# Side-chain swaps in a minibinder against a DKNYY family protein

Target, a DKNYY family protein: MKKNILKILLFLVLGNVGFGDAAQILGDYYSIDKGKVYYRNKILEGANPKTAELIGFSLLKDDKNVYYVGEKIKDVKIKNFEKLGKNYWKNDNKIYYRDKKIENADIMSFKVLNEDYAKDKNHVYCGNEVIDPSPLLGKIKNPETFEFLPNGILYGKDKYNVYYISSTMSNCFDSYYFIHEVKGINKDKVEVLNKWFIKDDKNIYFKGKILEGVDYNTFEVLPNGDGKDKNRSYEYLTKDELKWF

Starting minibinder: SNISDEDQAALRSMVLRAHARVIEGGFDPDDMDSDQRDEFSALQKEQMAEVENSAMSEDAKILAARLIHEVLHAGTGLTLETVQRMIDRALAQ

Every structure and outcome reported here was predicted by computation, not measured.

## 1. E70I

The E70I swap left predicted affinity essentially unchanged. Glu70, in binder helix 3, only grazed target Trp244 and Phe245, whereas isoleucine settled against Phe245. Binder Met32 also gained contact with target Met169, and binder Ala65 with target Leu136. The added nonpolar contacts brought no net benefit, and the starting design remained the parent.

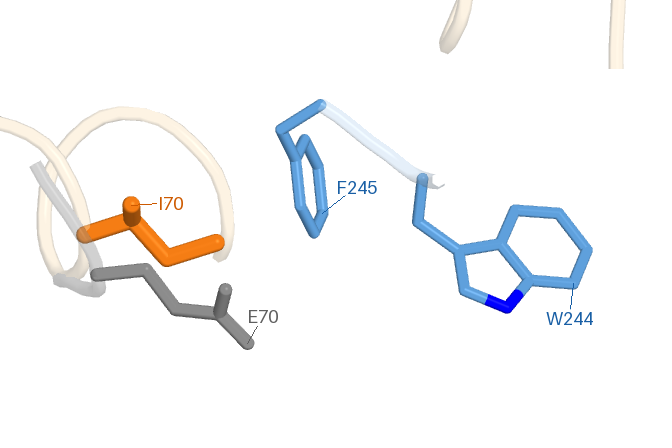
E70I beside target Trp244 and Phe245, with the old side chain in gray, the new one in orange and target residues in blue. Here and below, any dashes link polar atoms that lie close in one sampled model; the discussion ignores those that don't recur across predictions.

## 2. R66E

With R66E, predicted binding stayed level with the parent's. Arg66 in binder helix 3 rested on target Phe178, close to the like-charged target Lys209. Glutamate removed that charge pairing and kept the Phe178 contact, while binder Ala65 lost touch with target Leu137. Charge at this position appeared to matter little, and the swap was not kept.

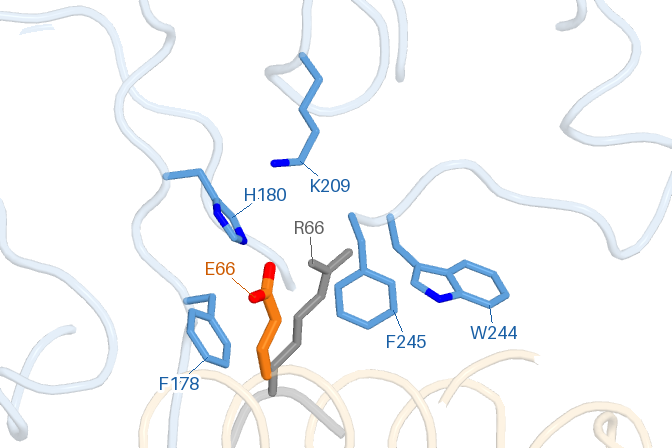
R66E with target Phe178, His180 and Lys209.

## 3. P29V+R37M+H73W

The candidate carrying P29V+R37M+H73W was a poorer predicted binder. In the parent, loop residue Pro29 lay against target Met169, and Arg37 in helix 2 against target Phe173. Binder His73, in helix 3, touched target Thr168 and hydrogen-bonded to target Asp174. The candidate could not be placed reliably on the target and was dropped. Tryptophan may have been too bulky, but the three effects could not be separated.

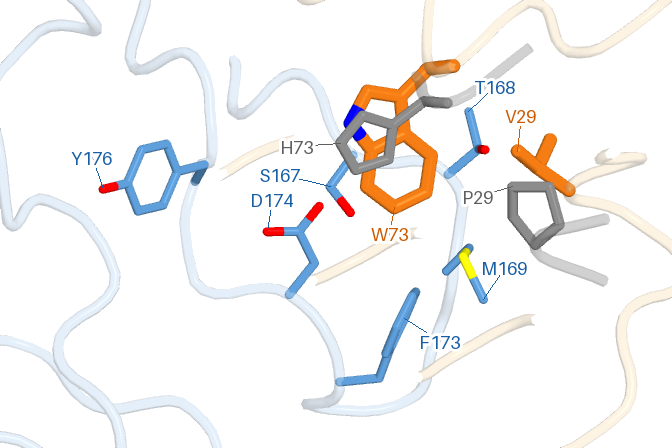
H73W and P29V with target Thr168, Met169 and Asp174.

## 4. E52R+I62K+A74R

Predicted affinity fell with E52R+I62K+A74R. Glu52 in binder helix 2 had hydrogen-bonded to target Ser134 and, together with Ile62 in helix 3, covered target Leu136. Binder Ala74, also in helix 3, had no consistent partner. No dependable binding arrangement emerged, and the parent was retained. Two positive side chains plausibly suited the nonpolar leucine poorly, although no swap was tested alone.

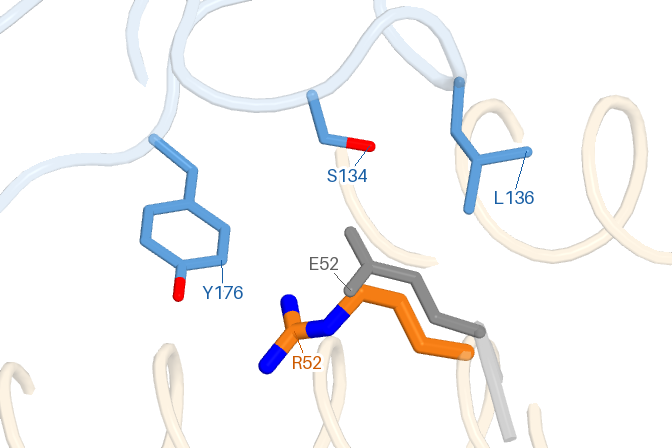
E52R with target Ser134, Leu136 and Tyr176.

## 5. Q44K

The Q44K candidate was predicted to bind more weakly. Gln44 in binder helix 2 had lain against target Asp174 and hydrogen-bonded to the backbone of target Ser175. The new complex was too uncertain to assign contacts. A glutamine amide can both donate and accept hydrogen bonds, and lysine probably could not reproduce its geometry, despite the acidic residue nearby. Gln44 was kept.

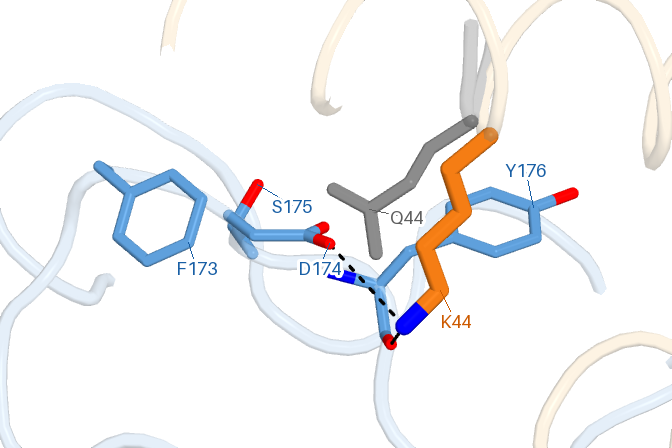
Q44K with target Asp174, Ser175 and Tyr176.

## 6. S41L+Q44K+E52Y

Combining S41L+Q44K+E52Y was also expected to reduce affinity. All three binder positions lay in helix 2 and had supplied hydrogen bonds: Ser41 to target Ser175, Gln44 to that residue's backbone, and Glu52 to target Ser134. The candidate had no well-defined position on the target and was set aside. Because Q44K was unfavorable alone, the result said little about the other two swaps.

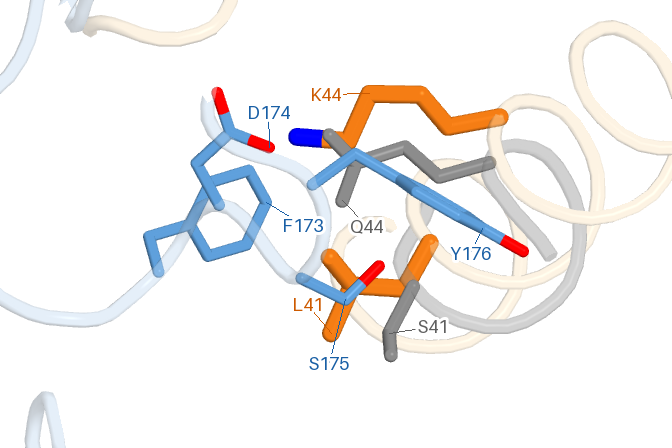
Q44K and S41L with target Phe173, Asp174, Ser175 and Tyr176.

## 7. H73K

Predicted affinity rose with H73K. At this site in binder helix 3, lysine preserved histidine's contact with target Thr168 but gave up the packing and hydrogen bond with target Asp174. The contacts alone did not explain the gain, though a flexible, positive side chain may have suited a target loop bearing an aspartate. This candidate became the parent.

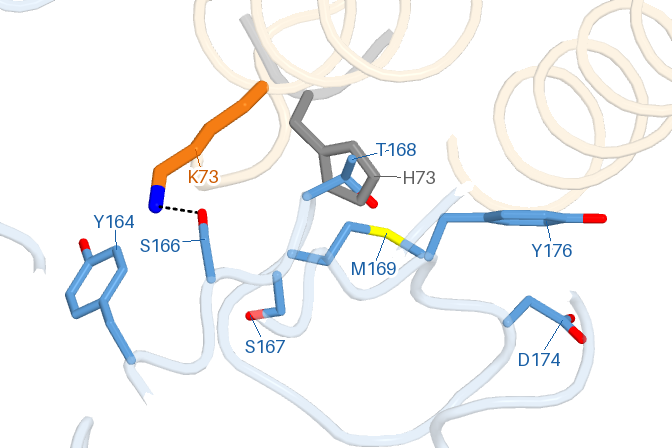
H73K with target Ser167, Thr168 and Asp174.

## 8. K73Y

Predicted binding was weaker after K73Y. Binder Lys73 had leaned on target Thr168, whereas tyrosine met target Ser167 instead. Binder Gln44 also lost a hydrogen bond to the backbone of target Asp174, and binder Met86 lost contact with target Phe245. The large, rigid ring may have displaced other parts of the interface. Lys73 was carried forward.

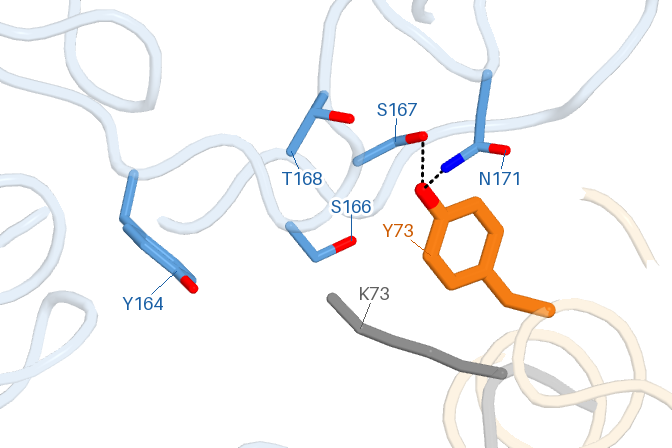
K73Y with target Ser166, Ser167 and Thr168.

## 9. Q44R+E52K+R89A

With Q44R+E52K+R89A, predicted affinity fell sharply. In the parent, Gln44 hydrogen-bonded to target Thr168 and the Asp174 backbone and touched target Tyr176, while Glu52 engaged target Ser134 and Leu136. Arg89 in binder helix 4 hydrogen-bonded to the backbone of target Leu242 and lay along target Lys243. The candidate gave no trustworthy complex and was discarded. Disturbing three separate polar attachments at once could account for the size of the loss.

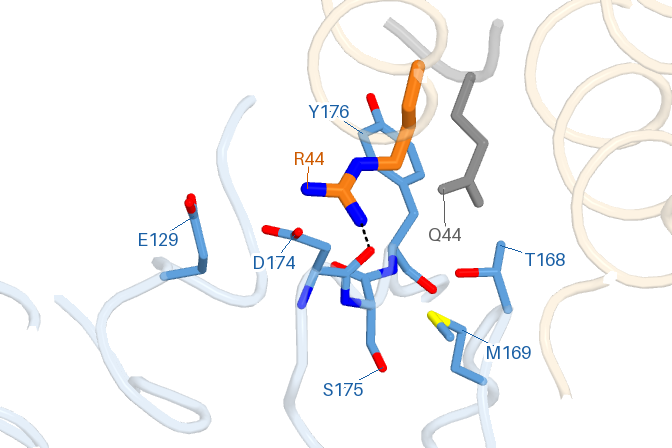
Q44R with target Thr168, Asp174 and Tyr176.

## 10. D30Y+E52N+A65I

D30Y+E52N+A65I produced a much poorer predicted binder. In the parent, loop residue Asp30 only skimmed target Ser170, Glu52 reached target Ser134 and Leu136, and Ala65 in helix 3 sat against target Leu137. The candidate's placement was unresolved. Isoleucine may have crowded a space suited to alanine, and asparagine may have been too short to replace glutamate, but neither effect was isolated. The parent stood.

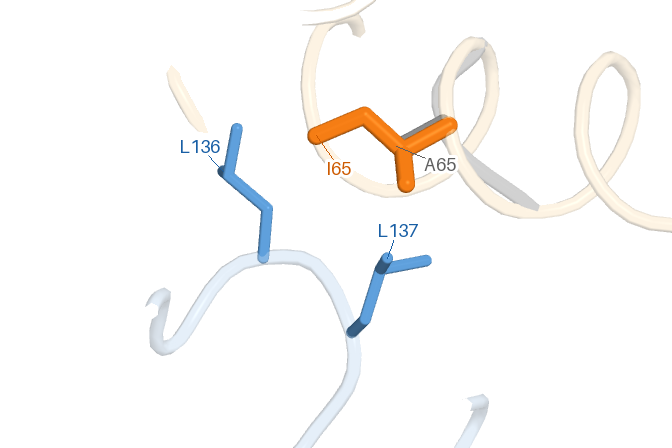
A65I, laid onto the parent's pose, with target Leu136 and Leu137.

## 11. E52I

The single swap E52I was expected to reduce affinity. Binder Glu52 had paired a hydrogen bond to target Ser134 with packing against target Leu136. Isoleucine could in principle offer the packing, but its side chain cannot hydrogen-bond. No reliable complex was obtained, so the importance of that bond remained an inference, consistent with the losses in every combination that replaced Glu52. Glutamate was retained.

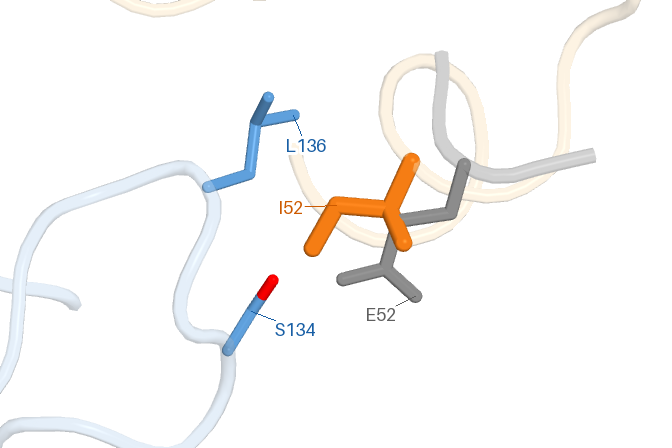
E52I with target Ser134 and Leu136.

## 12. H69S

The H69S candidate was predicted to bind far more weakly. His69 in binder helix 3 had nestled among target Ser166, Ser167, Thr168, Tyr177 and Phe178, hydrogen-bonding to Ser166 and the backbone of target Tyr176. The serine variant could not be positioned with confidence and was dropped. Although still polar, serine was probably too small to fill the space vacated by the ring.

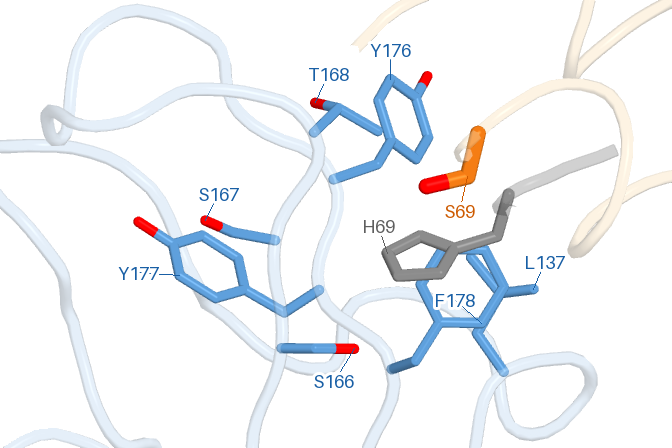
H69S with target Ser166, Thr168, Tyr176 and Phe178.

## 13. H69F

H69F made predicted binding much stronger. Binder Phe69 lost both of histidine's hydrogen bonds but kept its packing partners and added close contact with target Leu137 and Tyr176. Binder Arg37 also came to rest on target Met169. Taken with the serine result, this suggested that filling the pocket with a nonpolar ring mattered more than hydrogen bonding to its lining. The candidate, now carrying Phe69 and Lys73, became the parent.

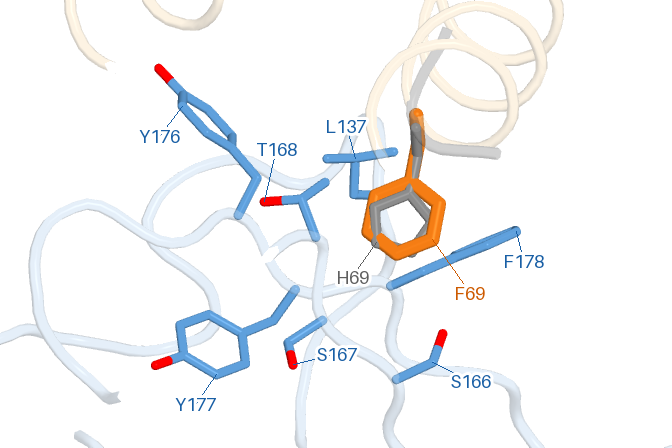
H69F with target Leu137, Ser166, Tyr176 and Phe178.

## 14. R66A

R66A made no appreciable difference to predicted affinity. Binder Ala66 still touched target Phe178, as arginine had, and also met target Phe245. Like the earlier glutamate swap, this implied that the long, charged side chain contributed little overall. The parent was unchanged and kept Arg66.

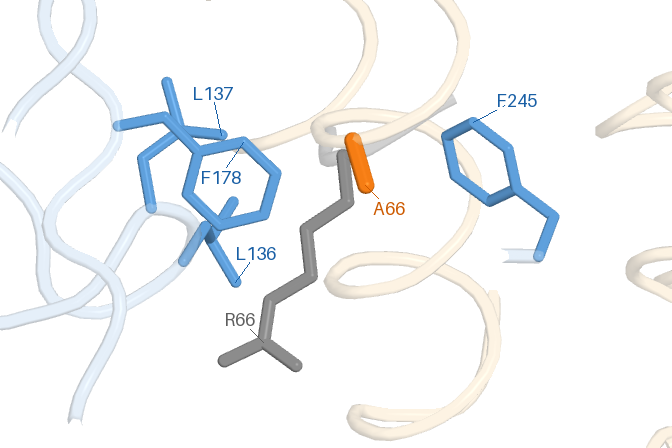
R66A with target Phe178 and Phe245.

## 15. S1M+M48F+E58Q

The candidate with S1M+M48F+E58Q was predicted to bind more tightly. Phe48 in binder helix 2 lay against target Leu137 and Tyr176, as methionine had. The binder's N-terminal residue had no lasting target contact in either form, and position 58 in helix 3 only brushed target Leu136 before and after. Binder Met32 gained contact with target Met169, while binder Lys45 lost a salt bridge to target Asp174. An aromatic ring may have fitted the leucine and tyrosine surface better, but no candidate isolated M48F. All three swaps were kept.

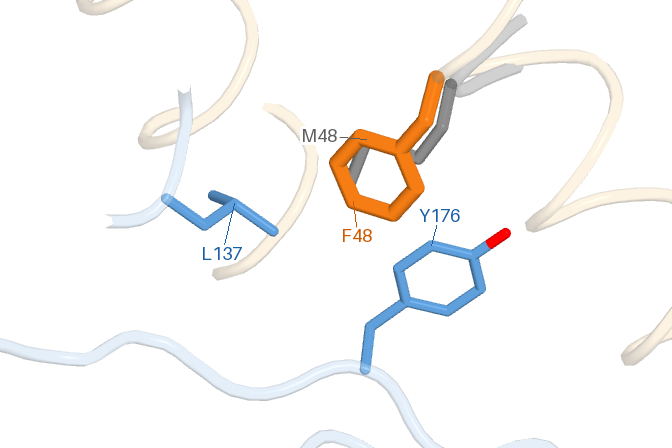
M48F with target Leu137 and Tyr176.

## What the predictions favored

Candidate 15 was the best overall and a far better predicted binder than the starting design, from which it differed by S1M+M48F+E58Q+H69F+H73K.

Final sequence: MNISDEDQAALRSMVLRAHARVIEGGFDPDDMDSDQRDEFSALQKEQFAEVENSAMSQDAKILAARLIFEVLKAGTGLTLETVQRMIDRALAQ

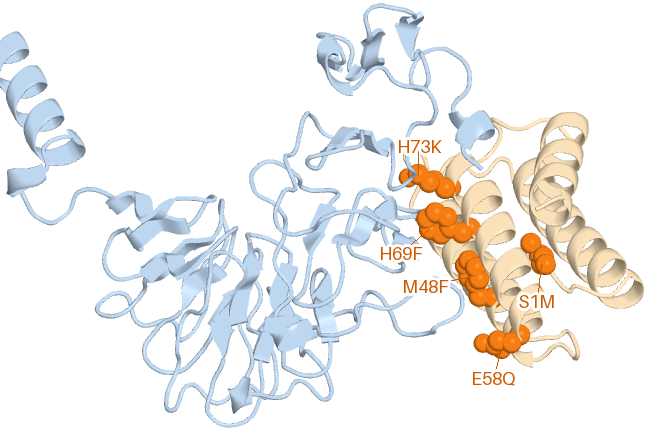
The final complex, with the target in pale blue, the binder in pale orange and the side chains that differ from the start as orange spheres.

The predictions favored a nonpolar center, above all phenylalanine at binder position 69, enclosed by target Leu137, Ser166 to Thr168 and Tyr176 to Phe178. Binder Phe48, Ile62 and Ala65 extended this packing over target Leu136 and Leu137, although those positions were varied only in combinations. On the flanks, binder Pro29, Met32 and Phe40 surrounded target Met169, and binder Leu67, Leu78 and Met86 covered the patch formed by target Leu242 and Phe245.

Around the center, the predictions favored specific polar side chains on the binder: glutamine at 44 for target Thr168 and the Asp174 backbone, glutamate at 52 for target Ser134, and lysine at 73, which in the final complex touched target Thr168 and hydrogen-bonded to the Ser167 backbone. Binder positions 66 and 70 tolerated the swaps tried without benefit. The clearest choices to avoid for predicted affinity were serine at 69, lysine at 44, isoleucine at 52 and tyrosine at 73.